The target was an Imm45 family immunity protein from Bacteroidaceae, and the chain used may be a single domain of it. Immunity proteins generally protect bacteria from toxins.

Target: MAKNQKHRIRLLDYKGETIHRGVIIQYEDVYTKTLWHLLVCEPENKIETLGCLLINISGYYAGCVEYVLPEESCSLECKYGIRTNWLISNWDKLMFNPQYKCPIQSVWLIDNGIGL

The site combined the strand E66–L69, helix residues W86, N90, K93, L94 and F96, and loops around Y31, Y60–C64 and N97–K101. It therefore offered greasy and aromatic surface, acidic E66 and E72, and basic K93. The binder was an antibody Fv, with a heavy chain (VH) and a light chain (VL), each numbered sequentially from its first residue.

Starting binder: VH: EVQLVESGGGLVQPKGSLKLSCATSGFEFEYYYMHWVRQAPGKDLEWVARIMGKYNGYATYYAASVKDRITISRDDSQSMLYLEMNSLRSEDTAMYYCVRFHTGPDPNDRDFWGQGTTLTVSS VL: EIQMTQTTSSLSASLGDRVTISCRASQDIQKQLNWYQQQPDGAVKLLIYYADNLASGVPSRFSGSGSGTDYSLTITNLEQEDIATYFCQQDFPRRYTFGGGTKLEIK

Computed backbone of the complex, before any changes:
Amino acid sequence: MAKNQKHRIRLLDYKGETIHRGVIIQYEDVYTKTLWHLLVCEPENKIETLGCLLINISGYYAGCVEYVLPEESCSLECKYGIRTNWLISNWDKLMFNPQYKCPIQSVWLIDNGIGL
Amino acid sequence: EVQLVESGGGLVQPKGSLKLSCATSGFEFEYYYMHWVRQAPGKDLEWVARIMGKYNGYATYYAASVKDRITISRDDSQSMLYLEMNSLRSEDTAMYYCVRFHTGPDPNDRDFWGQGTTLTVSS
Amino acid sequence: EIQMTQTTSSLSASLGDRVTISCRASQDIQKQLNWYQQQPDGAVKLLIYYADNLASGVPSRFSGSGSGTDYSLTITNLEQEDIATYFCQQDFPRRYTFGGGTKLEIK
């Protein structure tokens, strides 16, 4: 078998119904050109109305929780992922903070939790 | 069309408490970070607190000078921002502004400042 | 907390002058520095963001520069409407700090 390729794929080209925990959402802010990396983390067990966390893993804010997604974002296939269509439909609402803007067409997924 | 209107200021005694309000309209309030900034008479602008939006878990941040005495909160269903202040001191006397900061180059996302509400702590 | 210092608390200048207002941060703030104008009536307006970008609707006679800890605001061809107090403000990291302000007056 050919070696497993560790590449990024555009969010809009991803065919899976679930973006699983451990996936990295990558985007570049159009204004500052800062490259952001958000790790998809499983929901907090004790807060039943929340979905996955998105944790910054690069730059000055590495280790900070940037997003706490709502329950309706949860995958229908498993409880530890983001529903792909939800993320696509709601990306603009995540970008309402003017400092951190990226059009949905420029968002990438990286399946590289171990090979960092 | 964005409007920010503060209220709830007034005269209070030292060690007293007060809750300021900011009524907002003209934007999808629940998704925006909101701030309080204050200015004592003849003094500098001082950032007081920030509360993040719905998809950021409503995370809060405070200036060191007010930590543990002040609580920022919001009610997205009513588009209201709040600042609850306890253990008031004379140095808390100021004009308090409700603010939606612009921190990037998007020409449609500019700073919005209310006209302010005055808090006076009697000496 | 990051301290922002504007050593000049007031300036007097004539119409048409060029003025420069300085601001120093207590540590590197990576150009996350904004300039605000406060009118005598208290109204506050963003002039410059990210050290050197002109905010929408602000005249081109305003400009910003700097990096690291040292930043400045320059106003050329000074006009009557520029009578105001000018504040620098850092938004690095999650806690914001304003400078002490520089009051600009016309002779």

All structures here were computed, and every binding verdict was a prediction from a score of the modelled interface, not a measurement.

In the starting model, VH Y55 sat among P70, W86, K93 and L94, while VL R94 paired with E66. This design was the first baseline.

### VH Y55→F / N56→H

Both mutations fell in CDR-H2. Y55 paired backbone to backbone with V68 and lay against P70, W86, K93 and L94. The N56 side chain hydrogen-bonded to the backbone of E66.

The predicted verdict on Y55→F/N56→H was improved binding, and the mutant became the new baseline. F55 kept all of those contacts and added N90; H56 kept its hydrogen bond and also touched Y67. Nearby, VH K54 formed a salt bridge with E72. A ring without a hydroxyl probably suited the largely greasy pocket, though the two mutations were not separated.

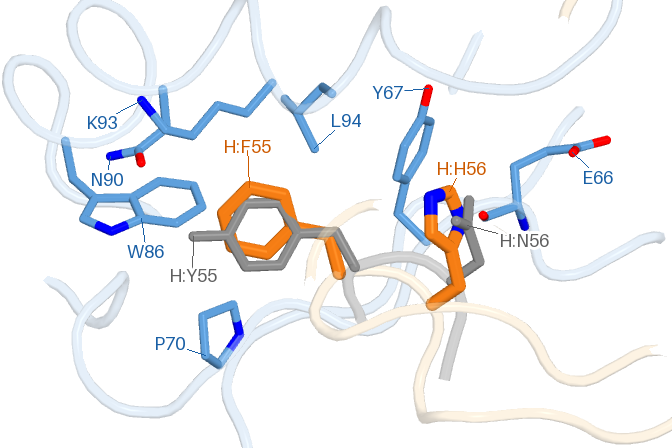
VH Y55→F/N56→H near E66, Y67, P70, W86, N90, K93 and L94, with old side chains in gray, new ones in orange and target residues in blue. Throughout, dashed lines are the polar contacts of just the one model drawn; the text counts only contacts that most of the models share.

### VH E28→D / G57→I

E28, in CDR-H1, made only slight contact with K93 and F96. G57, in CDR-H2, lay close to V68 with no side chain to offer.

E28→D/G57→I made predicted binding weaker, so the baseline stayed. D28 lost touch with the target, while I57 rested against V68. The backbone hydrogen bond from VH Y33 to N97 also disappeared. Perhaps a bulky side chain was poorly accommodated where glycine had been, despite the added greasy contact.

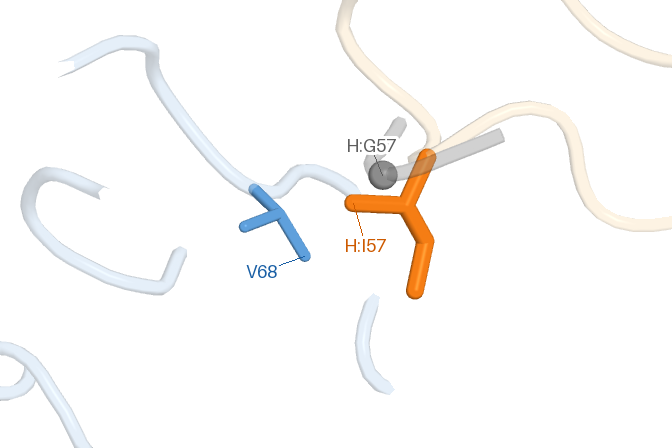
VH G57→I beside V68.

### VH Y31→K / F55→W

In the baseline, Y31 of CDR-H1 packed against K93 and F96, and its backbone hydrogen-bonded to N97. F55 filled the space among P70, W86, N90, K93 and L94.

The Y31→K/F55→W change seemed to hurt badly in the prediction, and the baseline stayed. The model gave no trustworthy placement for either new residue, so there were no contacts to interpret. K31 lacked an aromatic ring and W55 was larger than phenylalanine; either could have contributed.

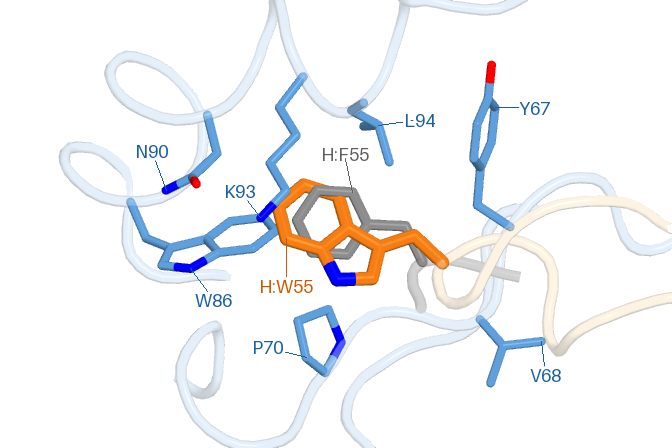
VH F55→W near Y67, V68, P70, W86, N90, K93 and L94.

### VH G104→V / VL Y50→N

G104, in CDR-H3, had no lasting contact with the target. VL Y50, in CDR-L2, lay against T32.

With G104→V/Y50→N, the overall complex was predicted to be more loosely bound, and the baseline stayed. V104 reached the target's Y31 and P98, but N50 only grazed that same Y31. VH Y31 lost its backbone hydrogen bond to N97, and VH T103 lost its packing there. The smaller N50 probably covered less surface than tyrosine, although V104 cannot be ruled out as the cause.

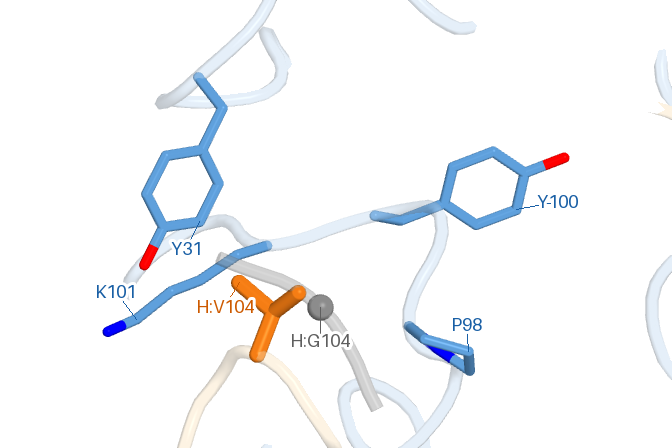
VH G104→V near target residues Y31, P98, Y100 and K101, with the old binder laid onto the new pose.

### VH M52→R / VL P93→A

M52, in CDR-H2, had no steady contact. VL P93, in CDR-L3, made only light contact with Y61.

In the event of M52→R/P93→A, affinity for the target was predicted to increase, and this mutant became the new baseline. The R52 side chain hydrogen-bonded to the backbone of V65 and formed a salt bridge with E66. A93 touched Y61 as lightly as proline had. Opposite charges at R52 and E66 offer the likeliest reason, but no mutant tested R52 alone.

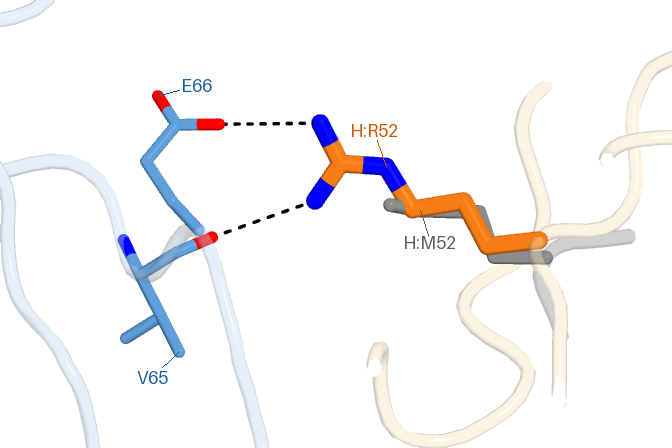
VH M52→R beside V65 and E66.

### VH H56→N / T103→S

The first mutation restored the starting residue at position 56, where H56 hydrogen-bonded to the backbone of E66 and touched Y67. T103, in CDR-H3, packed against F96.

The predicted verdict on H56→N/T103→S was essentially unchanged binding, so the baseline stayed. N56 made the same contacts as H56. The S103 side chain hydrogen-bonded to the backbone of F96 and lay against N97 and P98, but K54 lost its salt bridge with E72. These gains and losses may have offset one another.

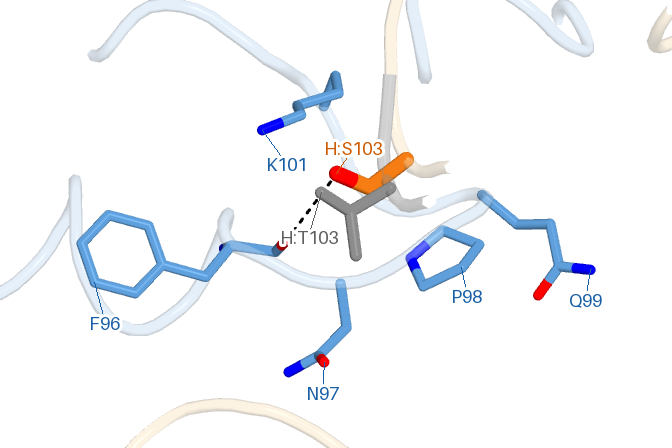
VH T103→S near F96, N97, P98, Q99 and K101.

### VH G57→E / VL F92→Y

G57 again lay close to V68. VL F92, in CDR-L3, packed against Y60, and its backbone hydrogen-bonded to Y61.

G57→E/F92→Y made predicted binding much weaker, and the baseline stayed. Y92 reproduced the contacts of F92. E57 met V68, but R52 lost its hydrogen bond to the backbone of V65 and F55 lost N90. As with I57, a side chain at this glycine position may have disturbed its neighbors, though F92→Y was not tested alone.

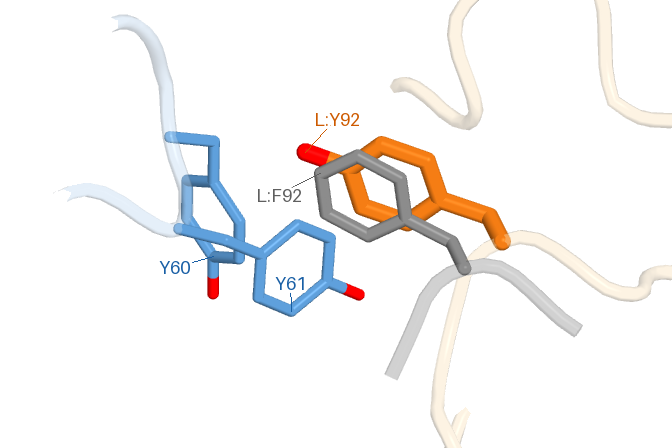
VL F92→Y beside Y60 and Y61.

### VL D91→Y / F92→L

D91, in CDR-L3, lightly touched Y61 and Q99. F92 packed against Y60 and made its backbone hydrogen bond to Y61.

The D91→Y/F92→L change seemed to do almost nothing to predicted binding, so the baseline stayed. Y91 packed against Q99 and made a backbone hydrogen bond to it. L92 kept the backbone bond and lay against both Y60 and Y61. Leucine is still greasy, which may be why it could stand in for phenylalanine here.

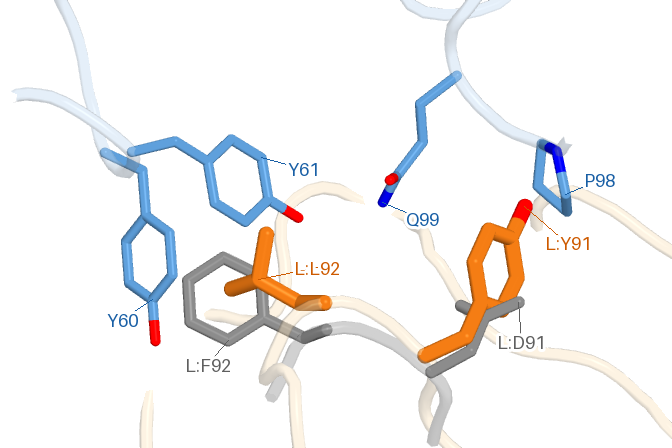
VL D91→Y/F92→L near Y60, Y61, P98 and Q99.

### VH Y31→R / VL A93→S

VH Y31 packed against K93 and F96 and made a backbone hydrogen bond to N97. VL A93 only brushed Y61.

With Y31→R/A93→S, the overall complex was predicted to be far more loosely bound, and the baseline stayed. R31 kept F96 but lost K93 and the backbone bond to N97; S93 touched Y61 no more than alanine had. The loss of tyrosine's aromatic ring probably mattered, since arginine's length did not preserve the contacts.

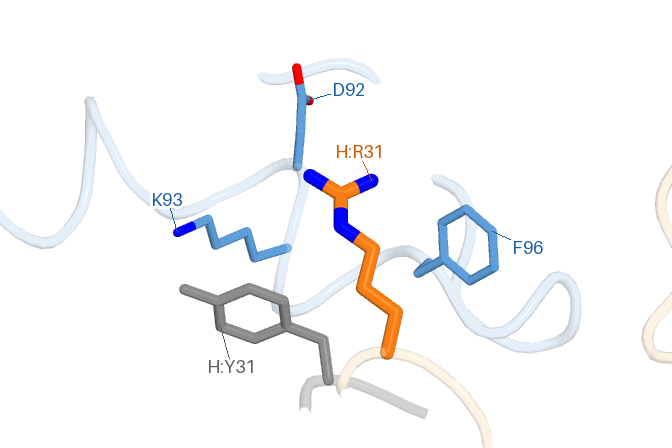
VH Y31→R near D92, K93 and F96.

### VH Y31→L / VL Y50→Q

VH Y31 had the same role as before, against K93, F96 and N97. VL Y50 lay against T32.

In the event of Y31→L/Y50→Q, affinity was predicted to fall sharply, and the baseline stayed. L31 still packed against K93 and F96, but the backbone bond to N97 was gone. Q50 moved its contact to the target's Y31. Greasiness without an aromatic ring was apparently not enough at VH 31, though the change at VL 50 may have added to the loss.

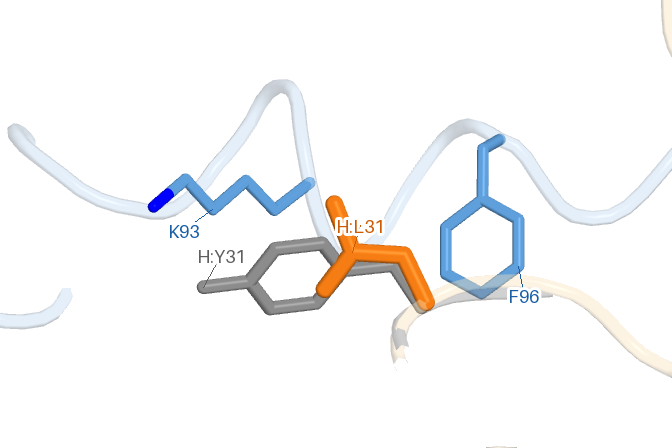
VH Y31→L beside K93 and F96.

### VH F55→N / VL D91→P

F55 paired its backbone with V68 and packed against P70, W86, N90, K93 and L94. D91 lightly touched Y61 and Q99.

The predicted verdict on F55→N/D91→P was roughly unchanged binding, so the baseline stayed. N55 kept the backbone pairing but packed only against L94, and R52 lost its salt bridge with E66. P91 gained a backbone hydrogen bond to Q99, and G57 gained backbone pairing with V68. The contacts do not clearly explain how so much lost packing left the prediction level.

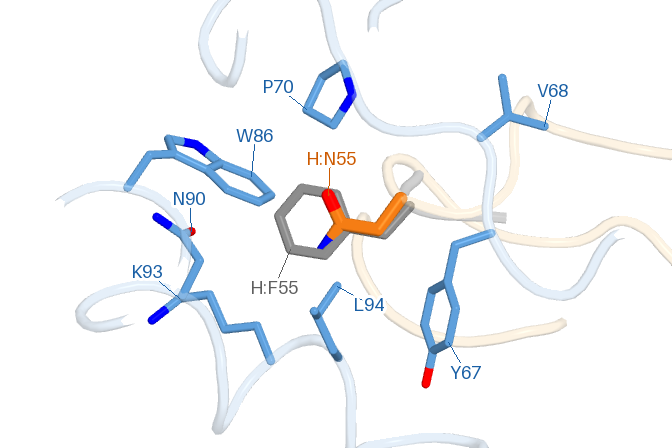
VH F55→N near Y67, V68, P70, W86, N90, K93 and L94.

### VH G57→L / VL Q27→K

G57 sat near V68, and VL Q27, in CDR-L1, was only loosely near Y60.

G57→L/Q27→K made predicted binding weaker, and the baseline stayed. L57 packed against L50 and V68, while K27 remained loosely near Y60. R52 lost its hydrogen bond to the backbone of V65, and F55 lost N90. Bulk at position 57 again seems a plausible cost.

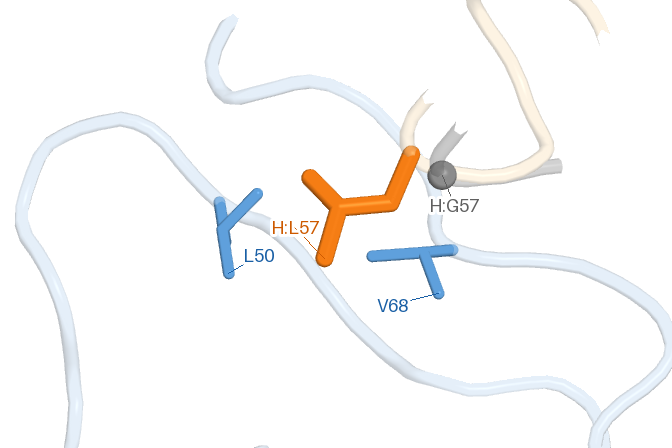
VH G57→L beside L50 and V68.

### VL F92→Y / R94→F

F92 packed against Y60, with its backbone bonded to Y61. R94, also in CDR-L3, lay against C64 and formed a salt bridge with E66.

The F92→Y/R94→F change seemed to hurt in the prediction, and the baseline stayed. Y92 kept the contacts of F92. F94 touched Y61 and C64 but could not replace the salt bridge. Losing a positive charge opposite E66 is the likeliest reason.

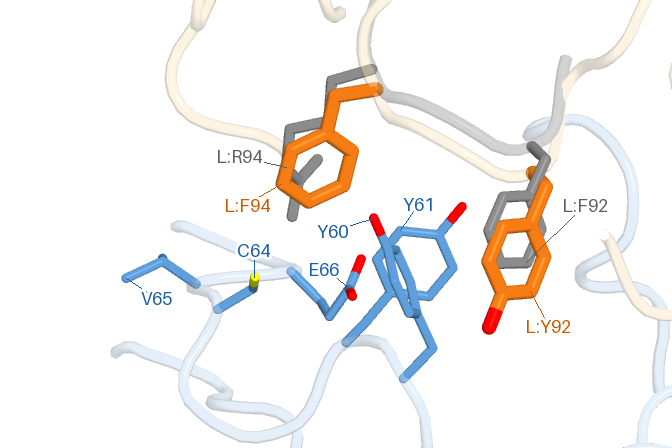
VL F92→Y/R94→F near Y60, Y61, C64, V65 and E66.

### VH Y31→N / VL Y50→S

VH Y31 packed against K93 and F96, with its backbone bonded to N97; VL Y50 lay against T32.

With Y31→N/Y50→S, the overall complex was predicted to be much more loosely bound, and the baseline stayed. N31 still touched K93 and F96 but lost the backbone bond to N97, and S50 barely met the target's Y31. Both mutations removed an aromatic ring, a likely cost that cannot be divided between them.

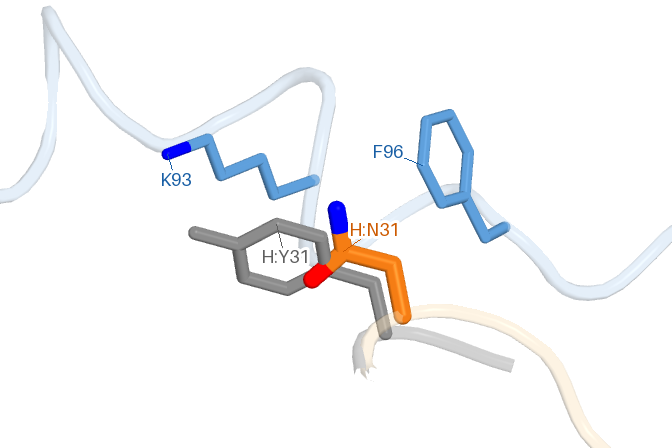
VH Y31→N beside K93 and F96.

### VH Y32→V / VL R94→N

VH Y32, in CDR-H1, packed against F96. VL R94 lay against C64 and paired with E66.

In the event of Y32→V/R94→N, affinity was predicted to decrease, and the baseline stayed. V32 only grazed F96, and N94 only grazed Y61, with the salt bridge gone. Smaller, uncharged replacements probably gave up both packing and charge pairing.

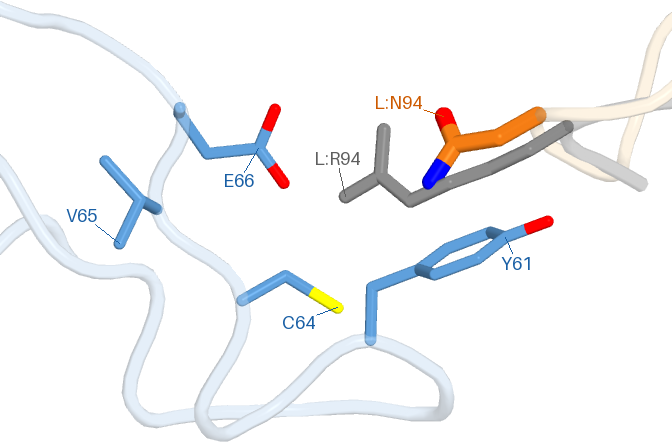
VL R94→N near Y61, C64, V65 and E66.

### The final design and its lessons

The best design was therefore the mutant carrying VH M52→R, Y55→F and N56→H with VL P93→A. It was predicted to bind better than the start.

Final binder: VH: EVQLVESGGGLVQPKGSLKLSCATSGFEFEYYYMHWVRQAPGKDLEWVARIRGKFHGYATYYAASVKDRITISRDDSQSMLYLEMNSLRSEDTAMYYCVRFHTGPDPNDRDFWGQGTTLTVSS VL: EIQMTQTTSSLSASLGDRVTISCRASQDIQKQLNWYQQQPDGAVKLLIYYADNLASGVPSRFSGSGSGTDYSLTITNLEQEDIATYFCQQDFARRYTFGGGTKLEIK

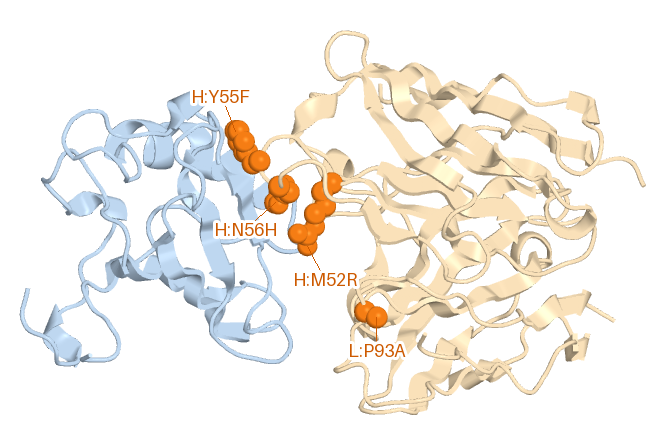
The whole final complex, with the target in pale blue, the binder in pale orange and the side chains that differ from the start as orange spheres.

The predictions favored a tyrosine at VH 31, against K93 and F96: lysine, arginine, leucine and asparagine all came with large losses, always alongside another mutation. They also favored positive charge facing E66, from VH R52 and VL R94, although the F55→N mutant held level without the R52 salt bridge. Glycine looked best at VH 57, where isoleucine, glutamate and leucine all accompanied weaker predictions.

Aromatic residues at VH 32 and VL 50 also seemed worth keeping, with less certainty. VH 55 was harder to read: phenylalanine fitted the greasy pocket, yet asparagine came out level. VH 56 accepted histidine or asparagine, and VL 92 tolerated leucine. For this target, the predictions advise against trading away VH Y31, adding bulk at VH G57 or removing the positive charge at VL 94.